A glutamate on a β-strand of the target sat in the middle of the binding site, its negative charge flanked in sequence by valine and leucine. The target was a RusA family crossover junction endodeoxyribonuclease from Arcobacteraceae, and the binder was an 86-residue miniprotein. All structures were computed, and every statement about binding is a prediction drawn from a modeled interface rather than a measurement.

Target sequence: MKNLLILKTIPILLNKLYQPIIRNGRPSIIKNKKAKEFIQLVQMEAIRQKIKKIDGEVSFKCDVLIKDRKNYDIDSVIKLLFDSLNGIAYKDDKFIVELIVRKHTNAEFDGLNILIEEVDNEQNLH

Starting binder sequence: MIDEKELEEKFDELAELAKRVKKLAKEKGKYRVTINPSKGERFFGVAVRDLKDPGDVIGKMINMNNPKAVKRMLEFLEEIEEKVKQ

Predicted complex (target, then binder):
Amino acid sequence: MKNLLILKTIPILLNKLYQPIIRNGRPSIIKNKKAKEFIQLVQMEAIRQKIKKIDGEVSFKCDVLIKDRKNYDIDSVIKLLFDSLNGIAYKDDKFIVELIVRKHTNAEFDGLNILIEEVDNEQNLH
Amino acid sequence: MIDEKELEEKFDELAELAKRVKKLAKEKGKYRVTINPSKGERFFGVAVRDLKDPGDVIGKMINMNNPKAVKRMLEFLEEIEEKVKQ
Repeated sequence: MKNLLILKTIPILLNKLYQPIIRNGRPSIIKNKKAKEFIQLVQMEAIRQKIKKIDGEVSFKCDVLIKDRKNYDIDSVIKLLFDSLNGIAYKDDKFIVELIVRKHTNAEFDGLNILIEEVDNEQNLH
Repeated sequence: MIDEKELEEKFDELAELAKRVKKLAKEKGKYRVTINPSKGERFFGVAVRDLKDPGDVIGKMINMNNPKAVKRMLEFLEEIEEKVKQ
């Protein structure tokens, strides 16, 4: 099963996420009004685009499309996406065992193409 | 206990391969490789930037507790090594 979520926006986060790369424990994010609006958008679009919850471990792939070579805080955006999709695409973002991010500049528009797939851990077991 | 020891061995294997690829990338001058290991939190990350298009980057981060994800990261690093050699 492949969950494809297409968003035609990238949020501008005025404050950087504190420790966007994991350090001294769990990451934290300061959620301003723009971040909360983006979370709501992501969740609404996930329902509209029929995203289905995967109960196992997942691979999270994100193509980041940037129109004008803007310097978005990609780590913060990805962490916000993880949080937004908890309980929707997966039970908890701890089930994300692989993250692949591809950044593209000079795109036609700002956007996020998100692909969430179950990681097949199936072995020939009884 | 054996799983923890095997995890550390795999982490070290990934780190050594990533360092080799990073060094080769620097020597060849076409790509820049950045390594972001986190042994204590059991994550391993690598980013590759094509210096021809420096605004474009691909990053990969995995949970070391998942054997398939570890295998995929090894394969990714080997693919990057082949690209860098050219």

That glutamate was the target's Glu98. The binder's third strand ran alongside it, with the backbones of Val57, Gly59, Met61 and Asn63 hydrogen-bonded to those of target Lys103, Val101, Leu99 and Val97, respectively. Binder Lys60 and Arg72 formed salt bridges with Glu98. In the loops on either side of the strand, binder Asp56 hydrogen-bonded to target Thr105, and binder Asn66 to target Glu57. Each round mutated the binder and compared the result with the reference, the best design up to that point, initially the starting sequence.

Round 1 introduced p.Asn66Arg and gave a large predicted loss. Arginine stayed against target Val97 and replaced the hydrogen bond to target Glu57 with a salt bridge. Elsewhere, however, binder Asp56 lost a hydrogen bond to Thr105, and binder Lys68 left target Val119 and Asp120. Accommodating the longer side chain may have shifted the binder at a cost that the new charge pair could not repay.

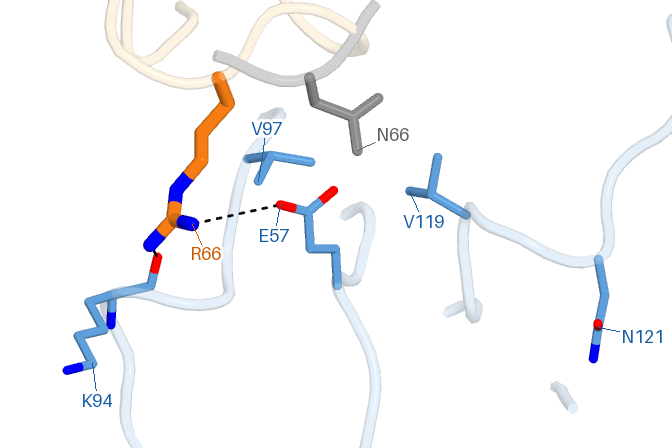
The p.Asn66Arg site near target Glu57, Val97 and Val119, with the old side chain gray, the new one orange and target residues blue. Throughout, dashed lines are the polar contacts of just the one model drawn; the text follows the consensus of the predictions, so the two can differ.

Round 2 combined p.Val57Glu with p.Lys60Val and ranked worse. The binder's new glutamate kept the backbone bond to target Lys103, but lost valine's side-chain packing and formed no salt bridge in return. Val60 still touched target Ile100 but gave up Glu98. Binder Lys68 reached target Asn124, while Asp56 lost a hydrogen bond to Thr105. Either mutation could have been responsible.

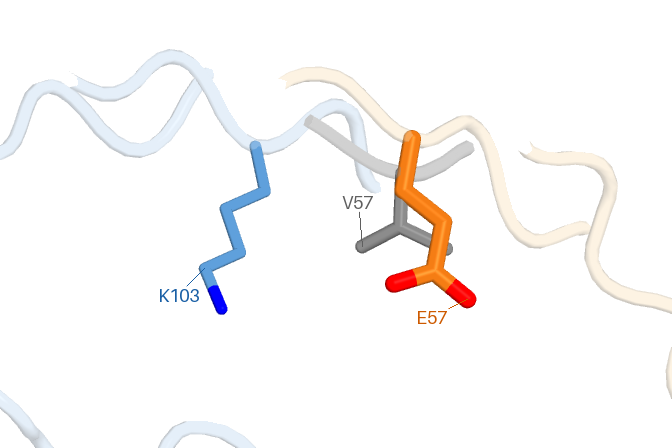
Close-up of p.Val57Glu beside target Lys103.

In round 3, p.Val57Asp with p.Lys68Ala underperformed in silico. Like glutamate, aspartate preserved only the backbone bond to target Lys103, suggesting that a lysine can be more useful as a nonpolar surface than as a charge partner. Alanine on the binder's second helix was also too short to do more than graze target Val119 and Asp120, so the cause could not be isolated.

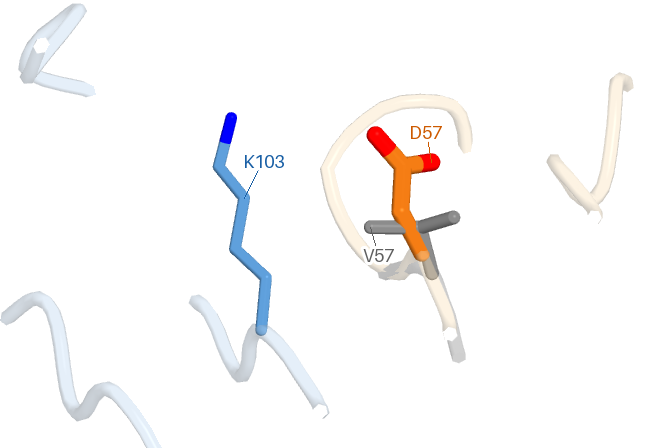
Close-up of p.Val57Asp beside target Lys103.

The p.Arg32Leu variant of round 4 was predicted to bind more weakly. This position lay on the binder's first strand, and neither residue made lasting contact with the target. The contacts did not explain the result, although an effect on the binder's own fold or charge was possible.

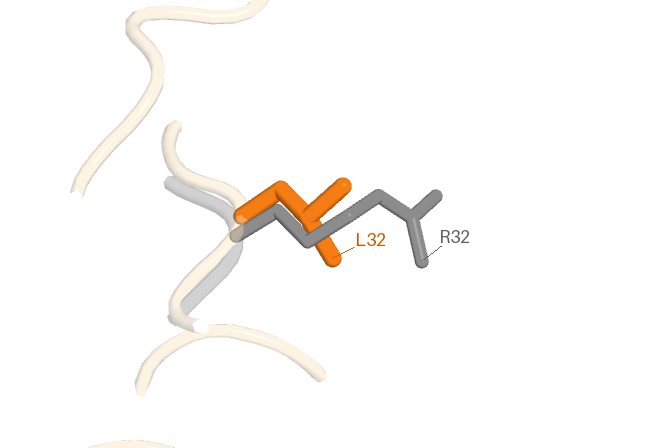
Close-up of p.Arg32Leu, with no target residue near enough to be drawn.

Round 5 paired p.Asp56Glu with p.Lys60Leu and ranked far worse. The binder could no longer be placed reliably on the target, so its new contacts were unknown. Glutamate lengthened the side chain that had bonded to target Thr105, and leucine removed a charge that had paired with Glu98. Either change might have unsettled the complex.

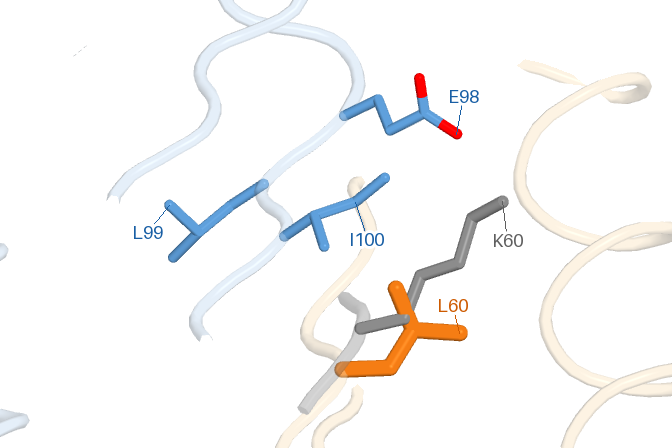
Close-up of p.Lys60Leu with target Glu98, Leu99 and Ile100.

Round 6 tested p.Asp56Gln alone, and a predicted loss followed. Aspartate had hydrogen-bonded to both the backbone and the side chain of target Thr105. The longer, neutral glutamine bonded to target His104 instead, and binder Lys68 lost contact with Asp120. This loop position appeared to suit the short reach of aspartate.

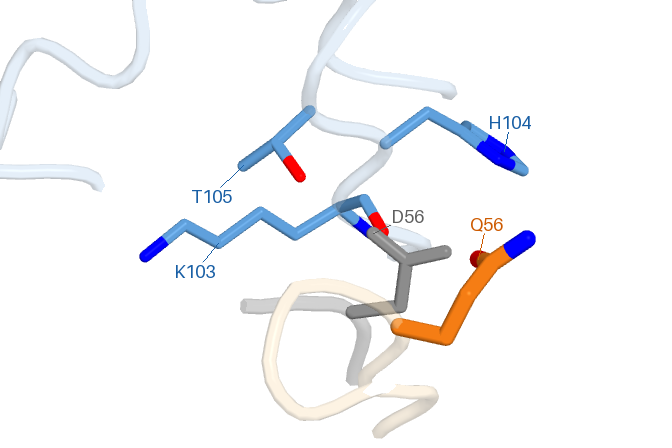
Close-up of p.Asp56Gln with target Lys103, His104 and Thr105.

With p.Arg72Lys, round 7 underperformed in silico by a wide margin. Arginine had reached from the binder's second helix to form a salt bridge with target Glu98, whereas the lysine variant yielded no trustworthy model of the complex. Because the charge was conserved, arginine's greater reach and broad, hydrogen-bonding guanidinium group were probably what mattered.

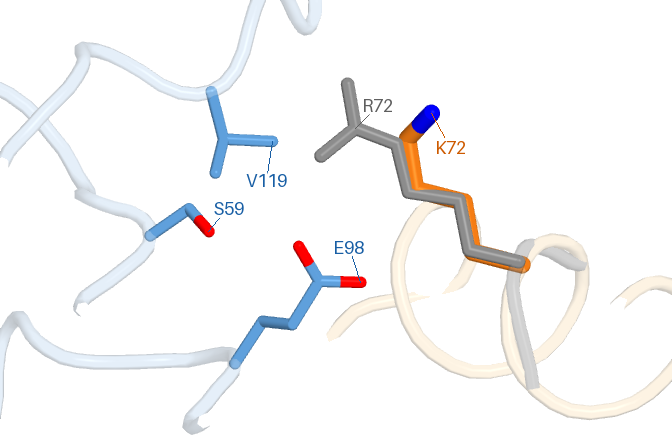
Close-up of p.Arg72Lys with target Ser59, Glu98 and Val119, the variant being laid onto the earlier design's pose.

Round 8 brought together p.Lys60Leu and p.Ile62Val, for a large predicted loss. Leucine retained contact with target Ile100 but not Glu98, and the shorter Val62 hardly reached Glu98. Binder Met61 gained packing against target Leu99 and Arg72 against Glu98, while Lys68 lost Val119 and Asp120. Every variant lacking Lys60 had fared badly, consistent with a valuable salt bridge, but each had carried a second mutation.

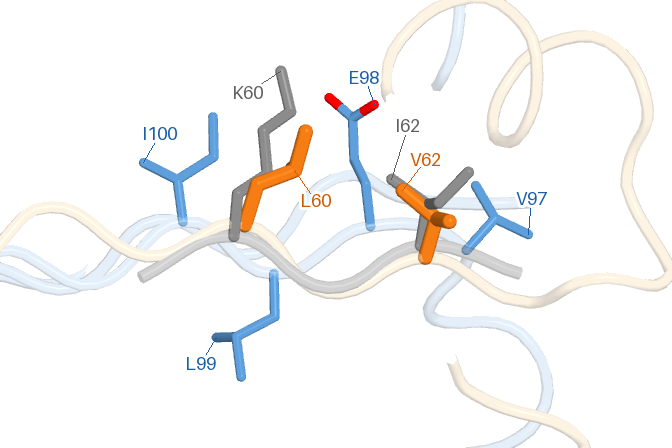
Close-up of p.Lys60Leu and p.Ile62Val along target Val97 to Ile100.

In round 9, p.Gly55Ala ranked worse. Both residues only skimmed target Lys103 and Thr105, yet binder Lys60 lost its contact with Ile100 and Lys68 its contact with Val119. Glycine permits backbone angles that alanine disfavors, so the loop leading into the binding strand may have needed that freedom.

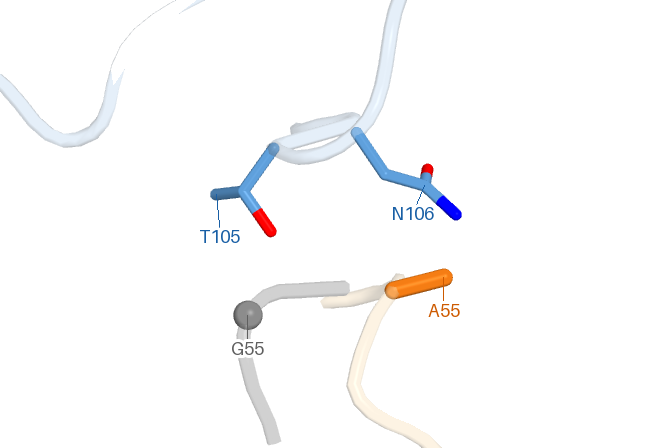
Close-up of p.Gly55Ala near target Thr105 and Asn106, with the old binder laid onto the new pose.

The round 10 variant, carrying p.Asn63Glu and p.Asn66His, was predicted to bind much more weakly. Glu63 kept its backbone bond and packing with target Val97, and His66 kept the bond to target Glu57 and the Val97 contact while adding Val119. These contacts did not account for the result. An added negative charge facing an acidic region, or a bulky ring in the loop, might have been unfavorable.

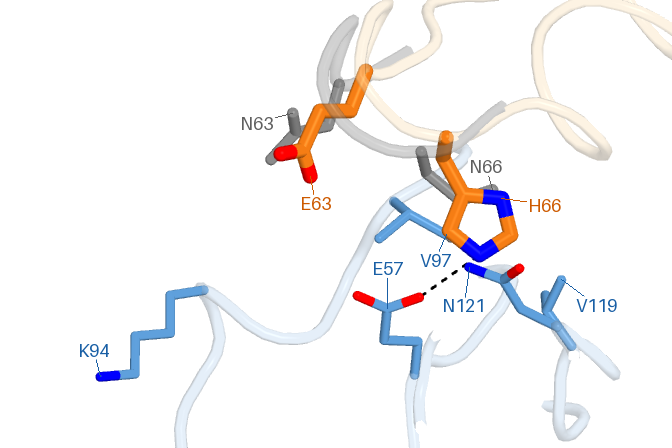
Close-up of p.Asn63Glu and p.Asn66His near target Glu57, Val97 and Val119.

Round 11 combined p.Met61Val with p.Ala69Val and outperformed the reference in silico. Val61 maintained the backbone bond to target Leu99, with a β-branched side chain well suited to a strand. On the second helix, Ala69 had scarcely reached target Val97, whereas Val69 nestled against Glu98 and Val119. Filling that space was a plausible source of the gain, although the mutations were not tested separately. Both were carried into the new reference.

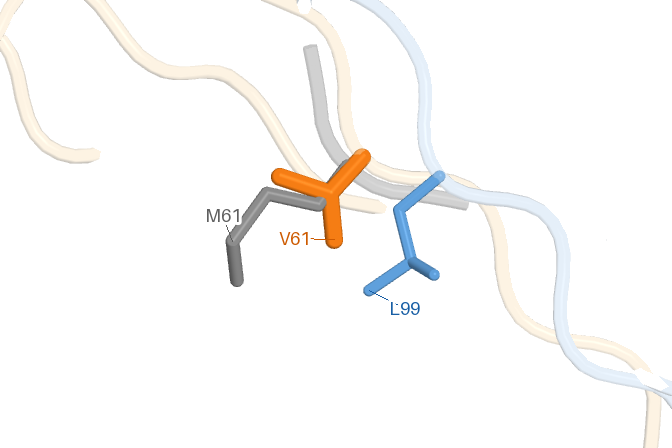
Close-up of p.Met61Val opposite target Leu99.

Round 12 added p.Pro37Ile and p.Asn66Arg to this reference and ranked far worse. Position 37, on the binder's first strand, stayed clear of the target with either residue. Arg66 again formed a salt bridge with target Glu57 and lay against Val97. The contacts alone suggested no penalty, but round 1 made arginine the likelier cause, without excluding a contribution from the loss of proline.

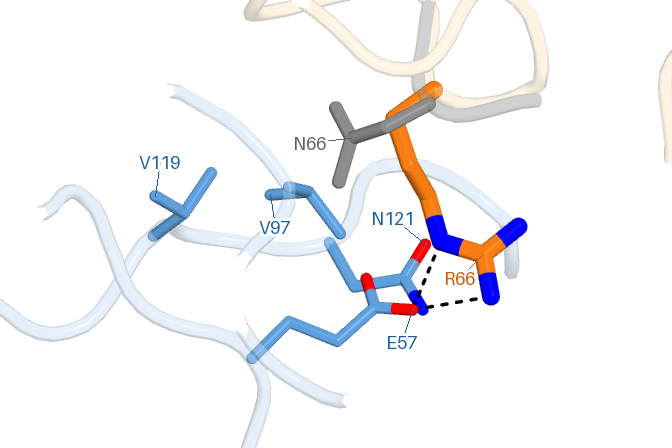
Close-up of p.Asn66Arg with target Glu57, Val97, Val119 and Asn121.

In round 13, p.Gly59Val produced a predicted gain. The backbone bond to target Val101 persisted and no new contact appeared, while binder Lys60 kept its salt bridge to Glu98 but no longer packed against it. The contacts therefore did not explain the improvement. Valine favors strand conformations much more than glycine does and may have stiffened the pairing strand. This variant became the reference.

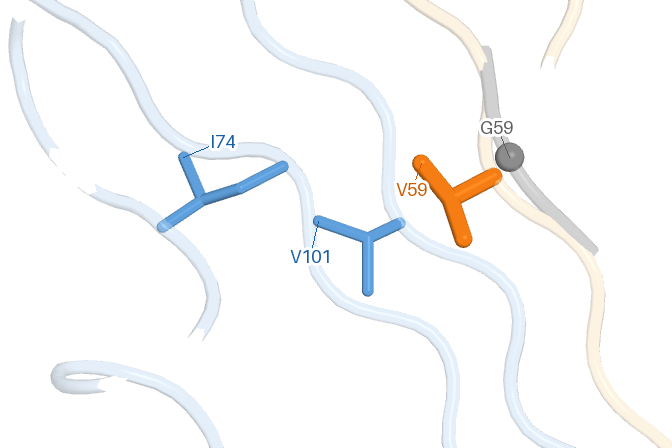
Close-up of p.Gly59Val with target Ile74 and Val101.

Round 14 made the p.Ile58Leu mutation and ranked about level with the reference. Leucine lay against target Arg102 as isoleucine had, and binder Lys60 regained its packing with Glu98. The branching of this side chain seemed to matter little, and the mutation was not kept.

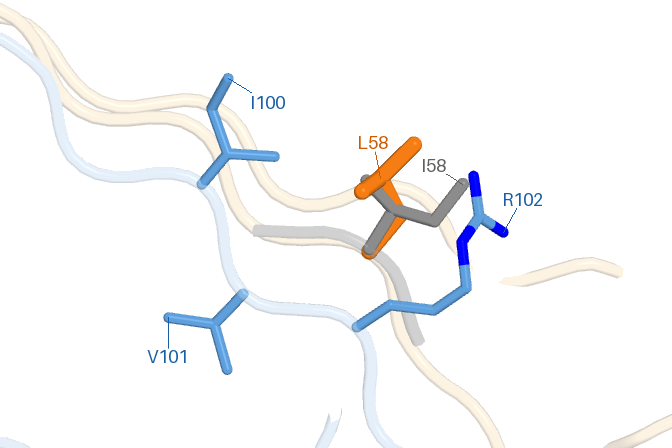
Close-up of p.Ile58Leu with target Ile100, Val101 and Arg102.

The pairing of p.Asn66Asp and p.Pro67Leu in round 15 was predicted to bind more weakly. Aspartate retained the contact with target Val97 but put a negative charge beside target Glu57, where asparagine had made a hydrogen bond. Pro67, at the start of the binder's second helix, had rested against target Gln123, and leucine lost that contact. Either change could have contributed, and renewed packing between Lys60 and Glu98 did not compensate.

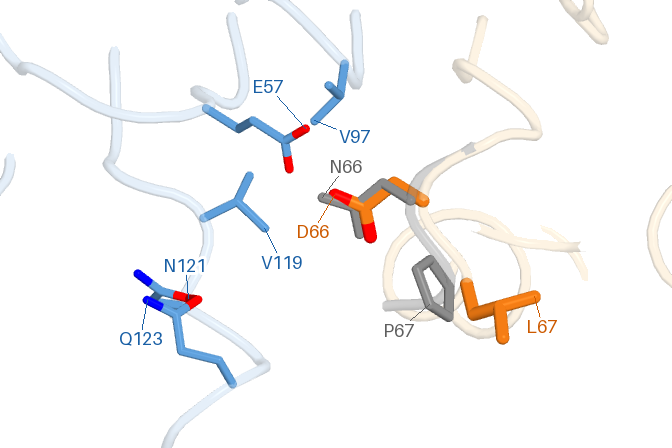
Close-up of p.Asn66Asp and p.Pro67Leu near target Glu57, Val97 and Gln123.

Round 16 tested p.Ile58Val, with no appreciable predicted change. The smaller valine still reached target Arg102. Together with the leucine result, this suggested that the position accepted a range of aliphatic side chains. The reference retained isoleucine.

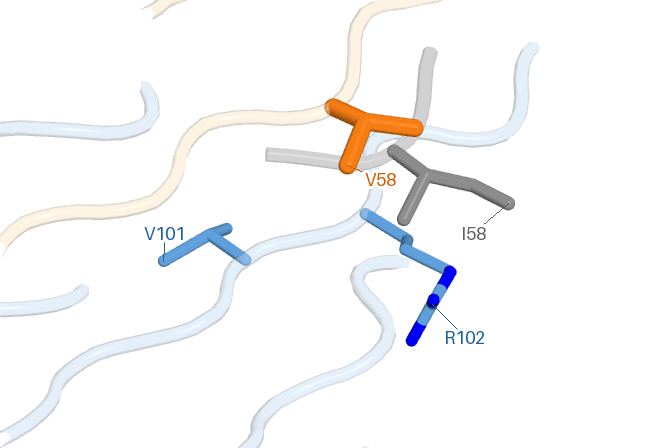
Close-up of p.Ile58Val with target Val101 and Arg102.

In round 17, p.Asn63Ser performed much like the reference in silico and was not adopted. Serine preserved both the backbone bond and the packing with target Val97. The asparagine amide thus appeared dispensable, with a small, neutral polar residue sufficient at this end of the strand.

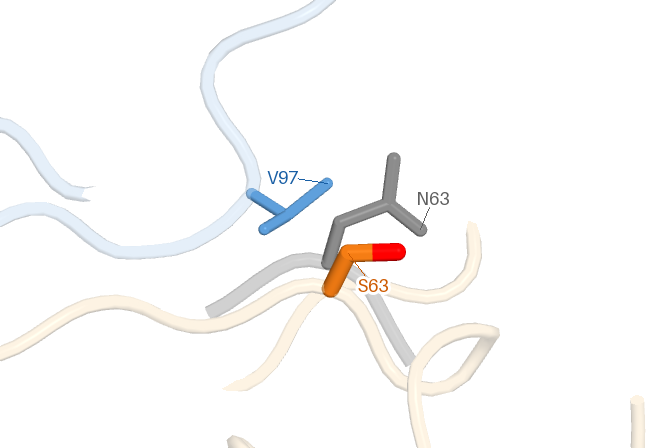
Close-up of p.Asn63Ser beside target Val97.

Round 18 introduced p.Val57Ile and left the ranking essentially unchanged. Unlike the acidic residues tried earlier, isoleucine kept the side-chain packing against target Lys103 along with the backbone bond. Its extra carbon brought no evident benefit, and valine remained in the reference.

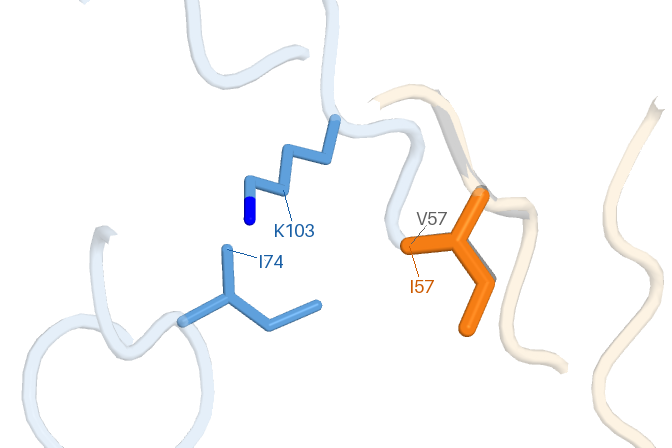
Close-up of p.Val57Ile with target Ile74 and Lys103.

The best design overall was the round 13 variant, carrying p.Gly59Val, p.Met61Val and p.Ala69Val. It was predicted to bind far more tightly than the starting design, and its interface was modeled with confidence.

Final binder sequence: MIDEKELEEKFDELAELAKRVKKLAKEKGKYRVTINPSKGERFFGVAVRDLKDPGDVIVKVINMNNPKVVKRMLEFLEEIEEKVKQ

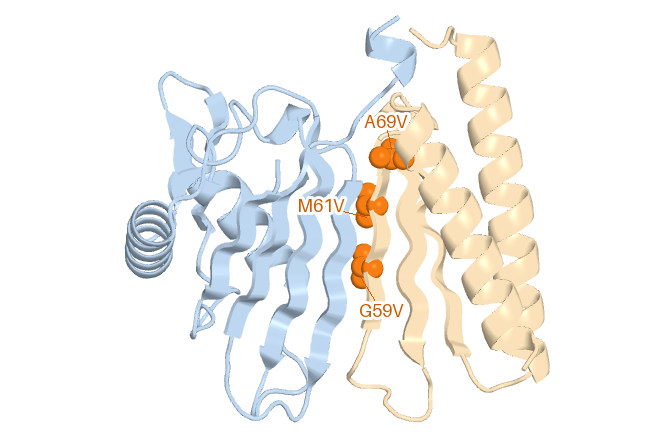
The final complex, with the target pale blue, the binder pale orange and the side chains that differ from the start shown as orange spheres.

The predictions favored a binder that paired its backbone with target Val97, Leu99, Val101 and Lys103 through positions 63, 61, 59 and 57. Valine was preferred to glycine at 59, and valines at 61 and 69 were favored as a pair, the latter meeting target Glu98 and Val119. Target Glu98 was best served by arginine at 72, supported by lysine at 60 and isoleucine at 62, though the evidence for the last two came from combined mutations. Aliphatic side chains suited the contacts with target Lys103 and Arg102: valine or isoleucine at 57, and either of these or leucine at 58. Asparagine or serine served at 63.

At the ends of the strand, the models favored short polar residues, namely Asp56 for target Thr105 and Asn66 for target Glu57, along with a flexible Gly55. Binder Pro67 and Lys68 completed the interface at target Gln123 and Val119. The predictions argued against lysine at 72, longer side chains at 56 or 66, and leucine at 32 despite its lack of target contact. Less conclusively, they also disfavored removing the charge at 60 or placing acidic residues at 57, 63 or 66.